The surface this binder covers combines an acidic stretch of helix, a glycine- and proline-containing loop, and the exposed face of neighbouring β-strands. It belongs to a NIPSNAP family protein from the Terrabacteria group, possibly just one domain of it. The binder is a nanobody, and its residues are numbered straight along the chain. The structures and the rankings below all come from computation; nobody has measured binding here.

Target: MLYELRVYEILPGRMPAMLARLERASEVFRQHGFDIAGVWTEVVDGNPRLIYINVYESLEAQQRQWEAFAQDPAWAAIEADSEEDGPIVAGVTSTFMDPAYFSPLK

Starting binder: QVQLQESGGGLVQPGGSLRLSCAASGFTSGVKKYRWYRQAPGEEREFVAFIRVKTGSTNYADSVKGRFTISRDNGKNTLYLQMNSLKPEDTAVYFCVAIDFQEGHSWGQGTQVTVSS

In silico complex, binder last:
Amino acid sequence: MLYELRVYEILPGRMPAMLARLERASEVFRQHGFDIAGVWTEVVDGNPRLIYINVYESLEAQQRQWEAFAQDPAWAAIEADSEEDGPIVAGVTSTFMDPAYFSPLK
Amino acid sequence: QVQLQESGGGLVQPGGSLRLSCAASGFTSGVKKYRWYRQAPGEEREFVAFIRVKTGSTNYADSVKGRFTISRDNGKNTLYLQMNSLKPEDTAVYFCVAIDFQEGHSWGQGTQVTVSS
């Protein structure tokens, strides 16, 4: 399985909006075949970050799933509602990872 | 994947105007939103404005509403920020940002705006 580490840089004061948006979007993610291994938050030097790990069958699957999700009107509505008071995310980094042989996630 | 180049920054007196430009090149067909951010020395990045590619809809930070206007020229892949009634508080490096359908952010290098008498 292919693993993707996604790290979201969150604008000051916007973490509650980010968590609410992701909770609402969880069904839309599931409908598009996203397999989310976990979702975490942290604060690094006062900067809030949200981290989650996605699991895919392949890089081609990752690209297809994101393209379909991005075009879903249900996601568009959730995104628009959550950003009524401005943006939430300042940046996203993505790292693809292979599991170690002893990892409980393989 | 998307390359952005800002221009139009400079020194201006309080109450003056500037128009910033941001030329987008590369994989622009995957971009769903463009944004302007700014960052003053010692401060965190601050949202200024965004425009959605598909609808043309816009949004502004409260600190700039009524003074700044974001716009785009679809034919030239150029993003603009018209800044009127400038205040010393508007002094910052201004960045344009392209946001793709996977929420990937591509940043320009920034352009300095200085509002001072």
């Amino acid at each position: 399985m292919l693993y993707e580490l996604r790290v979201y840089e969150i604008l000051p004061g916007r973490m509650p909006a980010m968590l609410a948006r992701l909770e609402r979007a969880s069904e839309v993610f599931r409908q598009h075949g996203f397999d989310i291994a976990g979702v975490w938050t942290e604060v690094v030097d006062g900067n809030p970050r949200l981290i989650y790990i996605n699991v895919y069958e392949s890089l081609e699957a990752q690209q297809r799933q994101w393209e379909a999700f991005a075009q879903d009107p249900a996601w568009a509505a959730i995104e628009a509602d959550s950003e009524e008071d401005g943006p939430i995310v300042a940046g996203v980094t993505s790292t693809f990872m292979d599991p170690a042989y002893f990892s409980p996630l393989k | 994947q998307v390359q952005l180049q800002e221009s139009g920054g400079g020194l201006v007196q309080p109450g003056g105007s500037l128009r910033l430009s941001c030329a987008a090149s590369g994989f622009t067909s995957g971009v769903k939103k463009y944004r302007w951010y700014r960052q003053a020395p010692g401060e965190e990045r601050e949202f200024v404005a965004f425009i959605r590619v598909k609808t043309g809809s816009t949004n502004y930070a409260d600190s700039v509403k009524g003074r700044f206007t974001i716009s785009r020229d679809n034919g030239k892949n150029t993003l603009y920020l018209q800044m009127n009634s400038l205040k010393p508080e508007d002094t910052a490096v201004y960045f344009c940002v392209a946001i793709d359908f996977q929420e990937g952010h591509s940043w320009g290098q920034g352009t300095q705006v200085t509002v001072s008498s």

At the start, K32, K33 and R35 in the binder's CDR1 face the target's acidic E79 and E83. In CDR3, F101 meets A70, Q102 reaches R6, Q62 and W66, E103 lies near Y8 and R21, and H105 lies along A90 and G91. Framework residue F47 rests against P87, and N59 in CDR2 hydrogen-bonds to the backbone of E84.

### F101→L

F101 sits in the binder's CDR3, where its aromatic ring lay against the small A70 on a target helix. This change swapped the ring for a branched aliphatic side chain.

The mutant was a better predicted binder, so it became the parent. L101 still touched A70, while the neighbouring E103 lost its salt bridge with the target's R21. The contacts alone don't explain the gain; a less bulky nonpolar side chain may simply suit the alanine better.

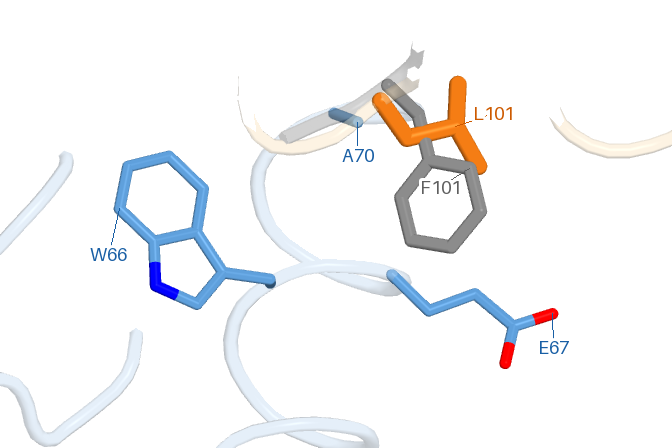
F101→L at the target's W66, E67 and A70, with the old side chain in gray, the new one in orange and the target in blue. The close-ups each come from a single predicted structure, whose polar contacts are dashed; the description keeps to bonds found in a majority of the models.

### G104→F

G104, also in CDR3, has no side chain and made no steady contact with the target. The change put a large aromatic residue there.

This mutant ranked higher and was carried forward as the parent. F104 covered V92, T93 and S94 on a target strand. E103 regained its salt bridge with R21, and H105 gained a hydrogen bond to the backbone of V89. The likely reason is the new nonpolar contact where there had been none.

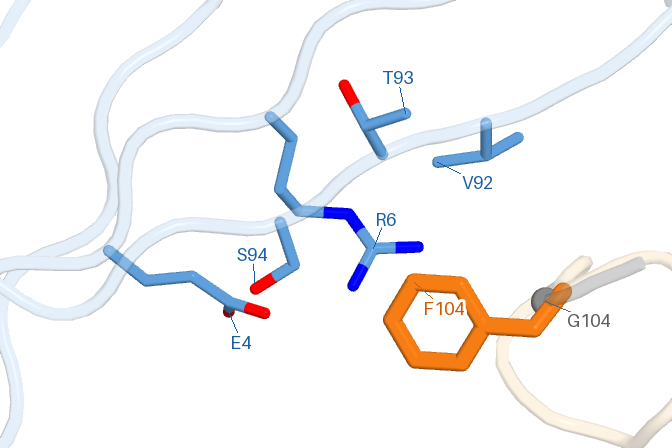
G104→F beside the target's E4, R6, V92, T93 and S94.

### F104→Y

The next change kept the ring at CDR3 position 104 but added a hydroxyl. In the parent, F104 rested on V92, T93 and S94 of the target.

The modelled interaction got much weaker, and the parent stayed as it was. Y104 kept V92 and S94 but lost T93, and its hydroxyl gained no listed hydrogen bond. A polar group without a clear partner is a plausible cost here.

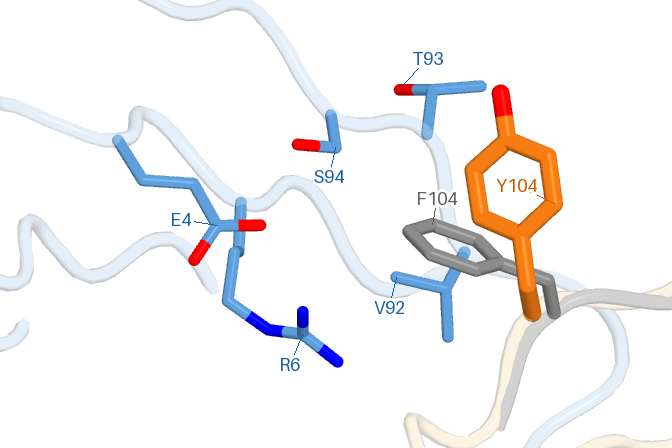
F104→Y beside the target's E4, R6, V92, T93 and S94.

### F104→L

Here the same F104, with its contacts to V92, T93 and S94, was exchanged for a smaller side chain that is nonpolar but not aromatic.

The mutant was predicted to bind more weakly, so F104 remained. L104 touched the same three target residues, and Y37 in the framework gained a hydrogen bond to the backbone of V89. However, R52 lost its contact with A80, and N59 lost its hydrogen bond to the backbone of E84. Leucine probably fills this spot less fully than the phenylalanine ring.

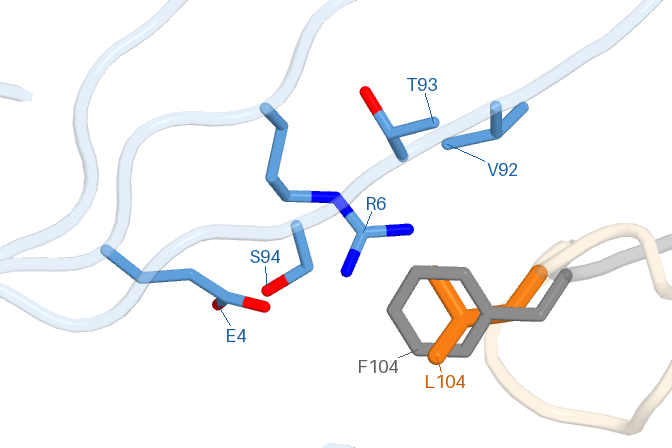
F104→L beside the target's E4, R6, V92, T93 and S94.

### F104→S

This change replaced F104, still lying over V92, T93 and S94, with a small, polar serine.

It was a far poorer predicted binder, and the parent was kept. The model gave no reliable placement for S104, so its new contacts can't be described. Serine offers little nonpolar surface to stand in for the lost ring, which fits the large drop.

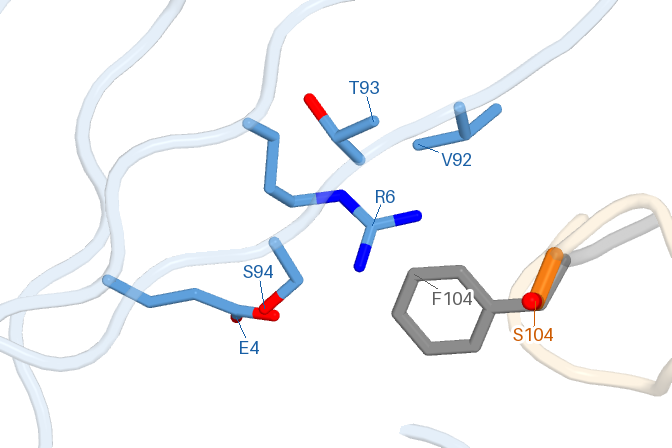
F104→S beside the target's E4, R6, V92, T93 and S94.

### R52→Q

R52 is in the binder's CDR2. In the parent it lay against A80 and formed a salt bridge with E83, both on a target helix. The change to glutamine kept a polar side chain but removed the positive charge.

The mutant ranked lower and was not carried forward. Q52 made no steady contact with the target, and H105 lost its hydrogen bond to the backbone of A90. Losing the charge opposite E83 is the simplest explanation.

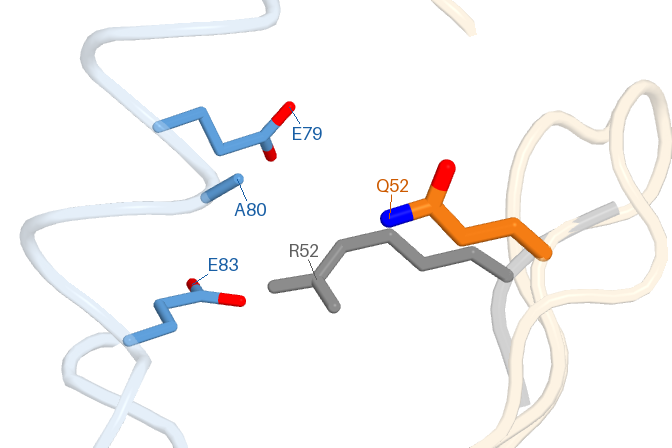
R52→Q by the target's E79, A80 and E83.

### Q102→W

Q102 sits in the middle of CDR3. Its backbone hydrogen-bonded to R6, while its side chain hydrogen-bonded to Q62 and lay against W66. The change introduced a much larger aromatic side chain.

Predicted binding weakened sharply, and the parent was retained. No trustworthy position emerged for W102. Tryptophan lacks glutamine's amide and is far bulkier, so it may be unable to replace the polar contact with Q62.

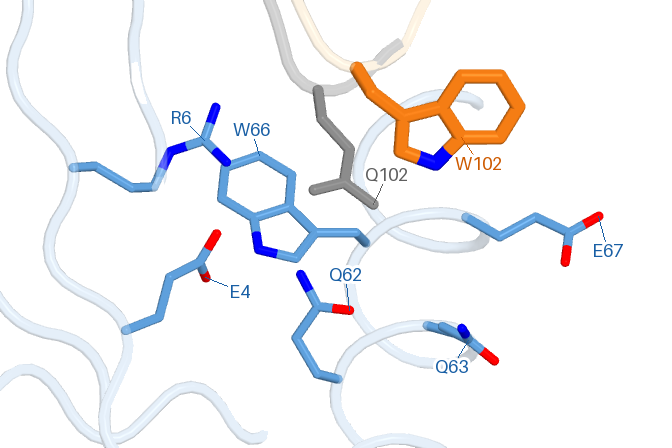
Q102→W among the target's E4, R6, Q62, Q63, W66 and E67.

### R52→H with E103→Y

Two changes came together. In CDR2, R52 had touched A80 and bridged to E83; in CDR3, E103 had formed a salt bridge with R21 while sitting close to the like-charged E79. Histidine replaced the first and tyrosine the second.

The double mutant was a much poorer predicted binder, leaving the parent in place. Neither new side chain was placed with confidence. Both changes put existing salt bridges at risk, but this result can't divide the blame between them.

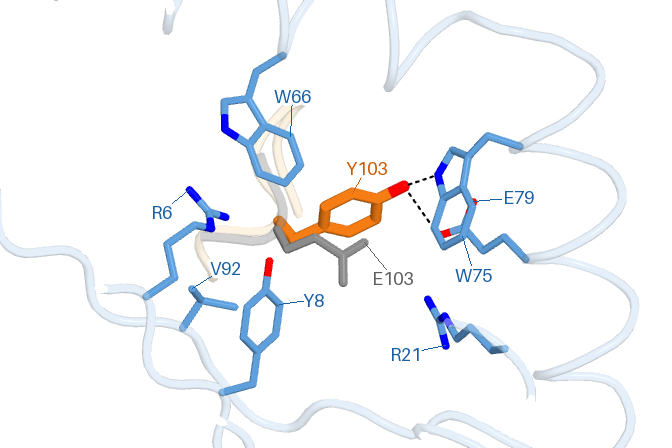
E103→Y, from the double mutant, near the target's R6, Y8, R21, W66, W75, E79 and V92.

### F50→H with Q102→Y

F50, in CDR2, lay against G86 and P87 in a target loop. Q102 made its backbone hydrogen bond to R6 and its side-chain contacts with Q62 and W66. They became histidine and tyrosine.

The pair ranked lower, so neither change was kept. H50 had only a marginal contact with E83. Y102 kept the backbone bond to R6 and the contact with W66, but not the hydrogen bond to Q62. Nearby, L101 shifted from A70 to W66, and E103 switched its salt bridge from R21 to R6. Lost nonpolar contact at 50 and lost polar contact at 102 could both matter; their shares are unknown.

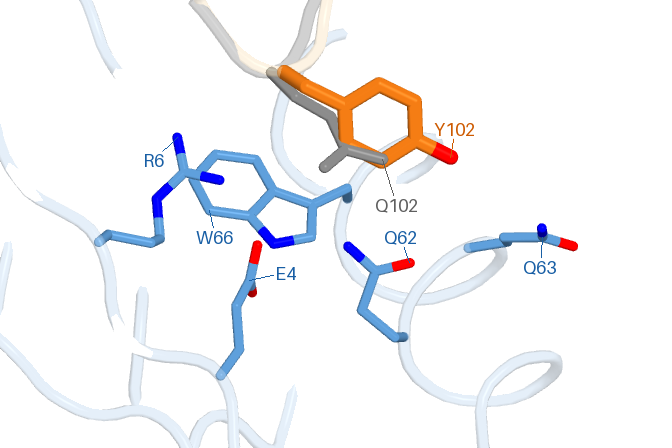
Q102→Y, from the double mutant, among the target's E4, R6, Q62, Q63 and W66.

### Q102→H

This time Q102 changed alone, to a smaller ring that can still hydrogen-bond. The parent residue had its links to R6, Q62 and W66.

The modelled interaction became much weaker, and Q102 stayed. H102 had no dependable placement. Histidine is polar, but its ring is a different shape from glutamine's flexible amide, so it may not recover the same contacts.

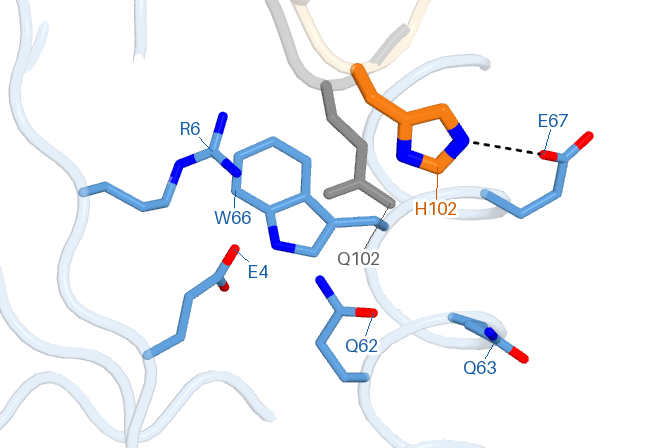
Q102→H among the target's E4, R6, Q62, Q63, W66 and E67.

### R52→H

R52, with its A80 contact and E83 salt bridge, was now changed to histidine by itself.

Again the mutant was predicted to bind more weakly, and the parent was unchanged. H52 made only a slight contact with E79. Histidine is shorter and usually less positively charged than arginine, which suits this acidic helix less well. The drop was smaller than when E103→Y came along too, suggesting that the tyrosine added to the harm there.

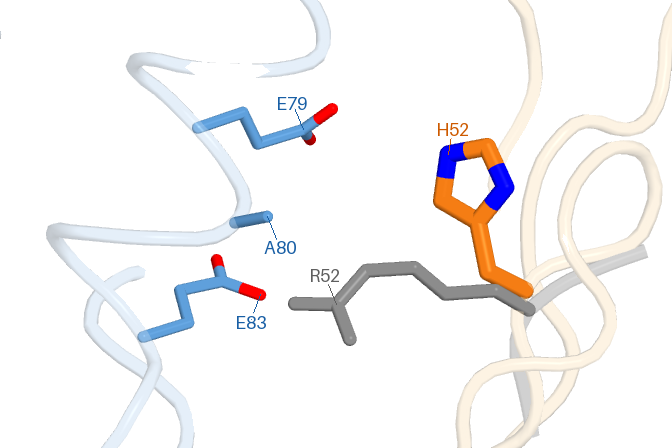
R52→H by the target's E79, A80 and E83.

### L101→I with E103→D

Both changes were in CDR3. L101 had rested on A70, and E103 had bridged to R21 while remaining close to E79. Isoleucine moved the branch of the first side chain; aspartate shortened the second but kept its negative charge.

The double mutant was a better predicted binder and became the new parent. I101 touched E67 as well as A70. D103 lost the R21 salt bridge but lay against Y8, still near E79. The broader contact at 101 may have helped, though the two changes can't be separated.

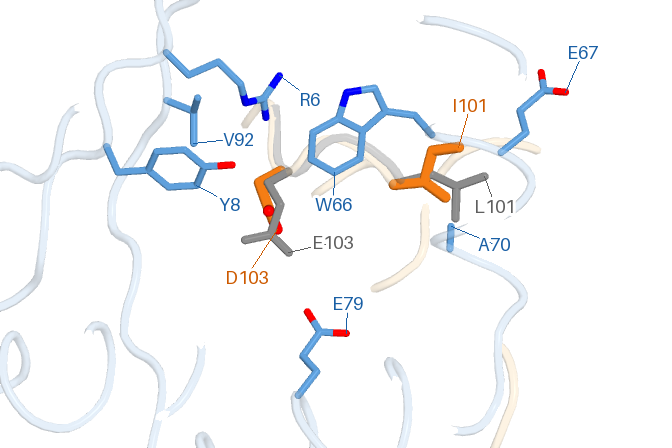
L101→I and E103→D near the target's R6, Y8, W66, E67, A70, E79 and V92.

### K33→Q

K33, in CDR1, formed salt bridges with E79 and E83 but also sat near the target's positively charged R21. Glutamine removed its charge.

This mutant ranked higher and took over as the parent. Q33 hydrogen-bonded to E83, and R35 gained a salt bridge with that same residue. Relief from the like charge of R21 is a plausible reason, even though two salt bridges were given up.

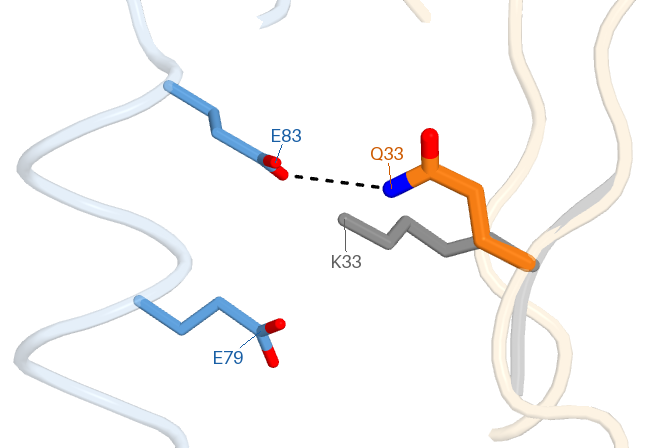
K33→Q facing the target's E79 and E83.

### K32→R

Next door in CDR1, K32 lay against E79 and formed a salt bridge with it. Arginine kept the positive charge on a bulkier head group.

The change made a poorer predicted binder, so K32 was retained. R32 kept the salt bridge but lost the closer packing against E79, and Q102 lost its side-chain hydrogen bond to R6. Since the charge was preserved, the difference in shape is the likelier cause.

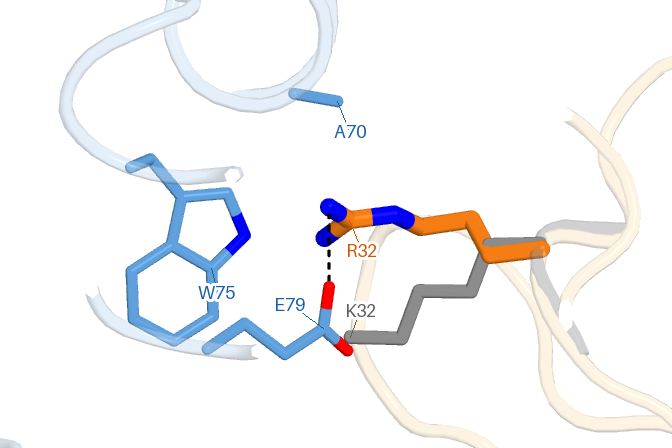
K32→R near the target's A70, W75 and E79.

### F50→I with R52→E

Both changes fell in CDR2. F50 touched E83, G86 and P87, while R52 rested on A80 and bridged to E83. The first became a smaller aliphatic residue; the second had its charge reversed.

Predicted binding dropped steeply, and the parent was kept. I50 retained only a faint contact with E83. E52 sat close to E79 and E83, and R35 lost its salt bridge with E83. Repulsion between negative charges probably contributed, but the loss at 50 may have too.

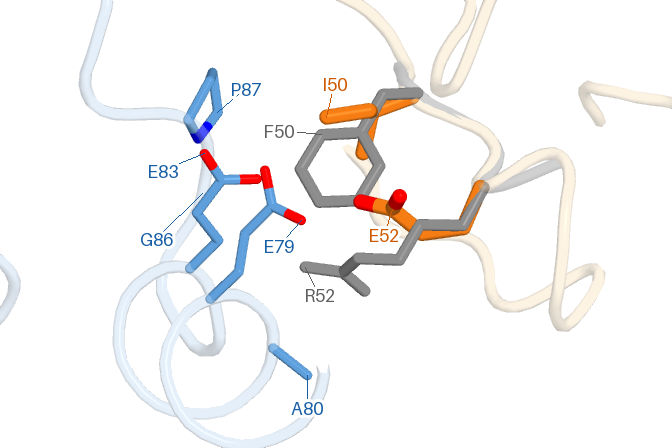
F50→I and R52→E by the target's E79, A80, E83, G86 and P87.

### R52→L with I101→V

R52 again began with its contacts to A80 and E83, and I101 with E67 and A70. Leucine replaced the arginine, and the slightly smaller valine replaced the isoleucine.

The double mutant ranked lower, and the parent held. L52 still touched A80 but could form no salt bridge; V101 kept A70 and lost E67. D103 gained contact with V92, while R35 lost its salt bridge with E83. The missing charge at 52 is a likely factor, with valine's share unresolved.

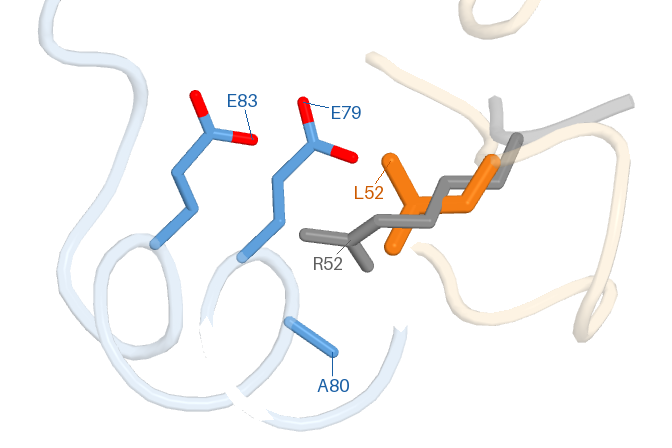
R52→L, from the double mutant, by the target's E79, A80 and E83.

### R35→K

R35, in CDR1, formed a salt bridge with E83 and a hydrogen bond to the backbone of V89. Lysine kept the positive charge but offered fewer hydrogen-bonding groups.

The modelled interaction got weaker, so R35 stayed. K35 held on to the V89 backbone but not to E83, and K32 lost its packing against E79. Arginine's larger charged group probably serves both partners better.

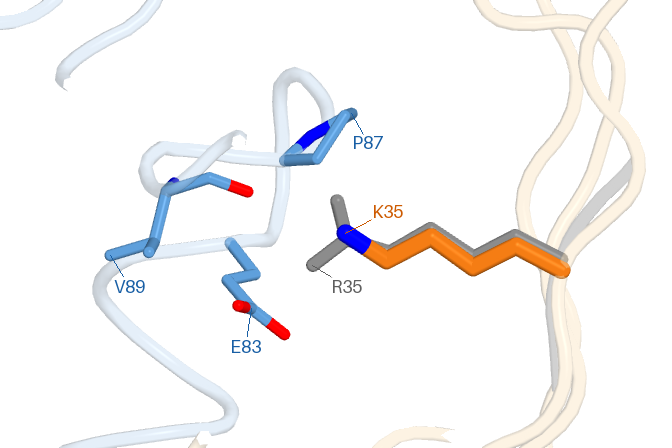
R35→K near the target's E83, P87 and V89.

### The overall best

The best design overall was the K33→Q mutant, which also carries F101→I, E103→D and G104→F relative to the start. It ranked far higher than the starting binder, with a confidently modelled interface.

Final binder: QVQLQESGGGLVQPGGSLRLSCAASGFTSGVKQYRWYRQAPGEEREFVAFIRVKTGSTNYADSVKGRFTISRDNGKNTLYLQMNSLKPEDTAVYFCVAIDIQDFHSWGQGTQVTVSS

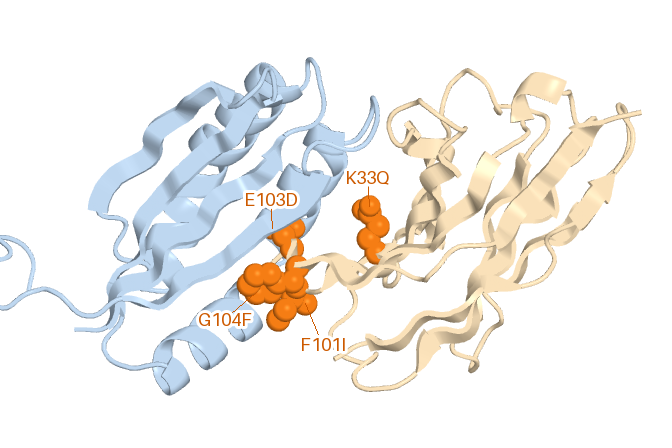
The whole final complex, with the target in pale blue, the binder in pale orange and the side chains that differ from the start as orange spheres.

### What this target wants from a binder

The predictions favor a nonpolar CDR3 contact with the target's strand at V92, T93 and S94. Phenylalanine at 104 beat glycine, tyrosine, leucine and serine, so a full, purely nonpolar ring looks best. At 101, a medium-sized aliphatic side chain suits A70. Leucine beat phenylalanine; isoleucine came out ahead only alongside E103→D, and valine was never tested alone.

Between them, Q102 is best left alone: tryptophan and histidine did much worse, and tyrosine also lost ground, though together with F50→H. At 103, aspartate is favored as part of a pair, while tyrosine looks risky.

Facing the acidic helix, the predictions favor arginine at 52 and 35 and lysine at 32. Avoid a negative charge at 52, and don't assume that lysine and arginine are interchangeable. More positive charge isn't always better, either: neutral glutamine won at 33, close to the target's R21. Keeping F50 against G86 and P87 seems sensible, although its replacements were only tried in pairs. F47, N59 and H105 also contribute modelled contacts, but no changes there tested how much they matter.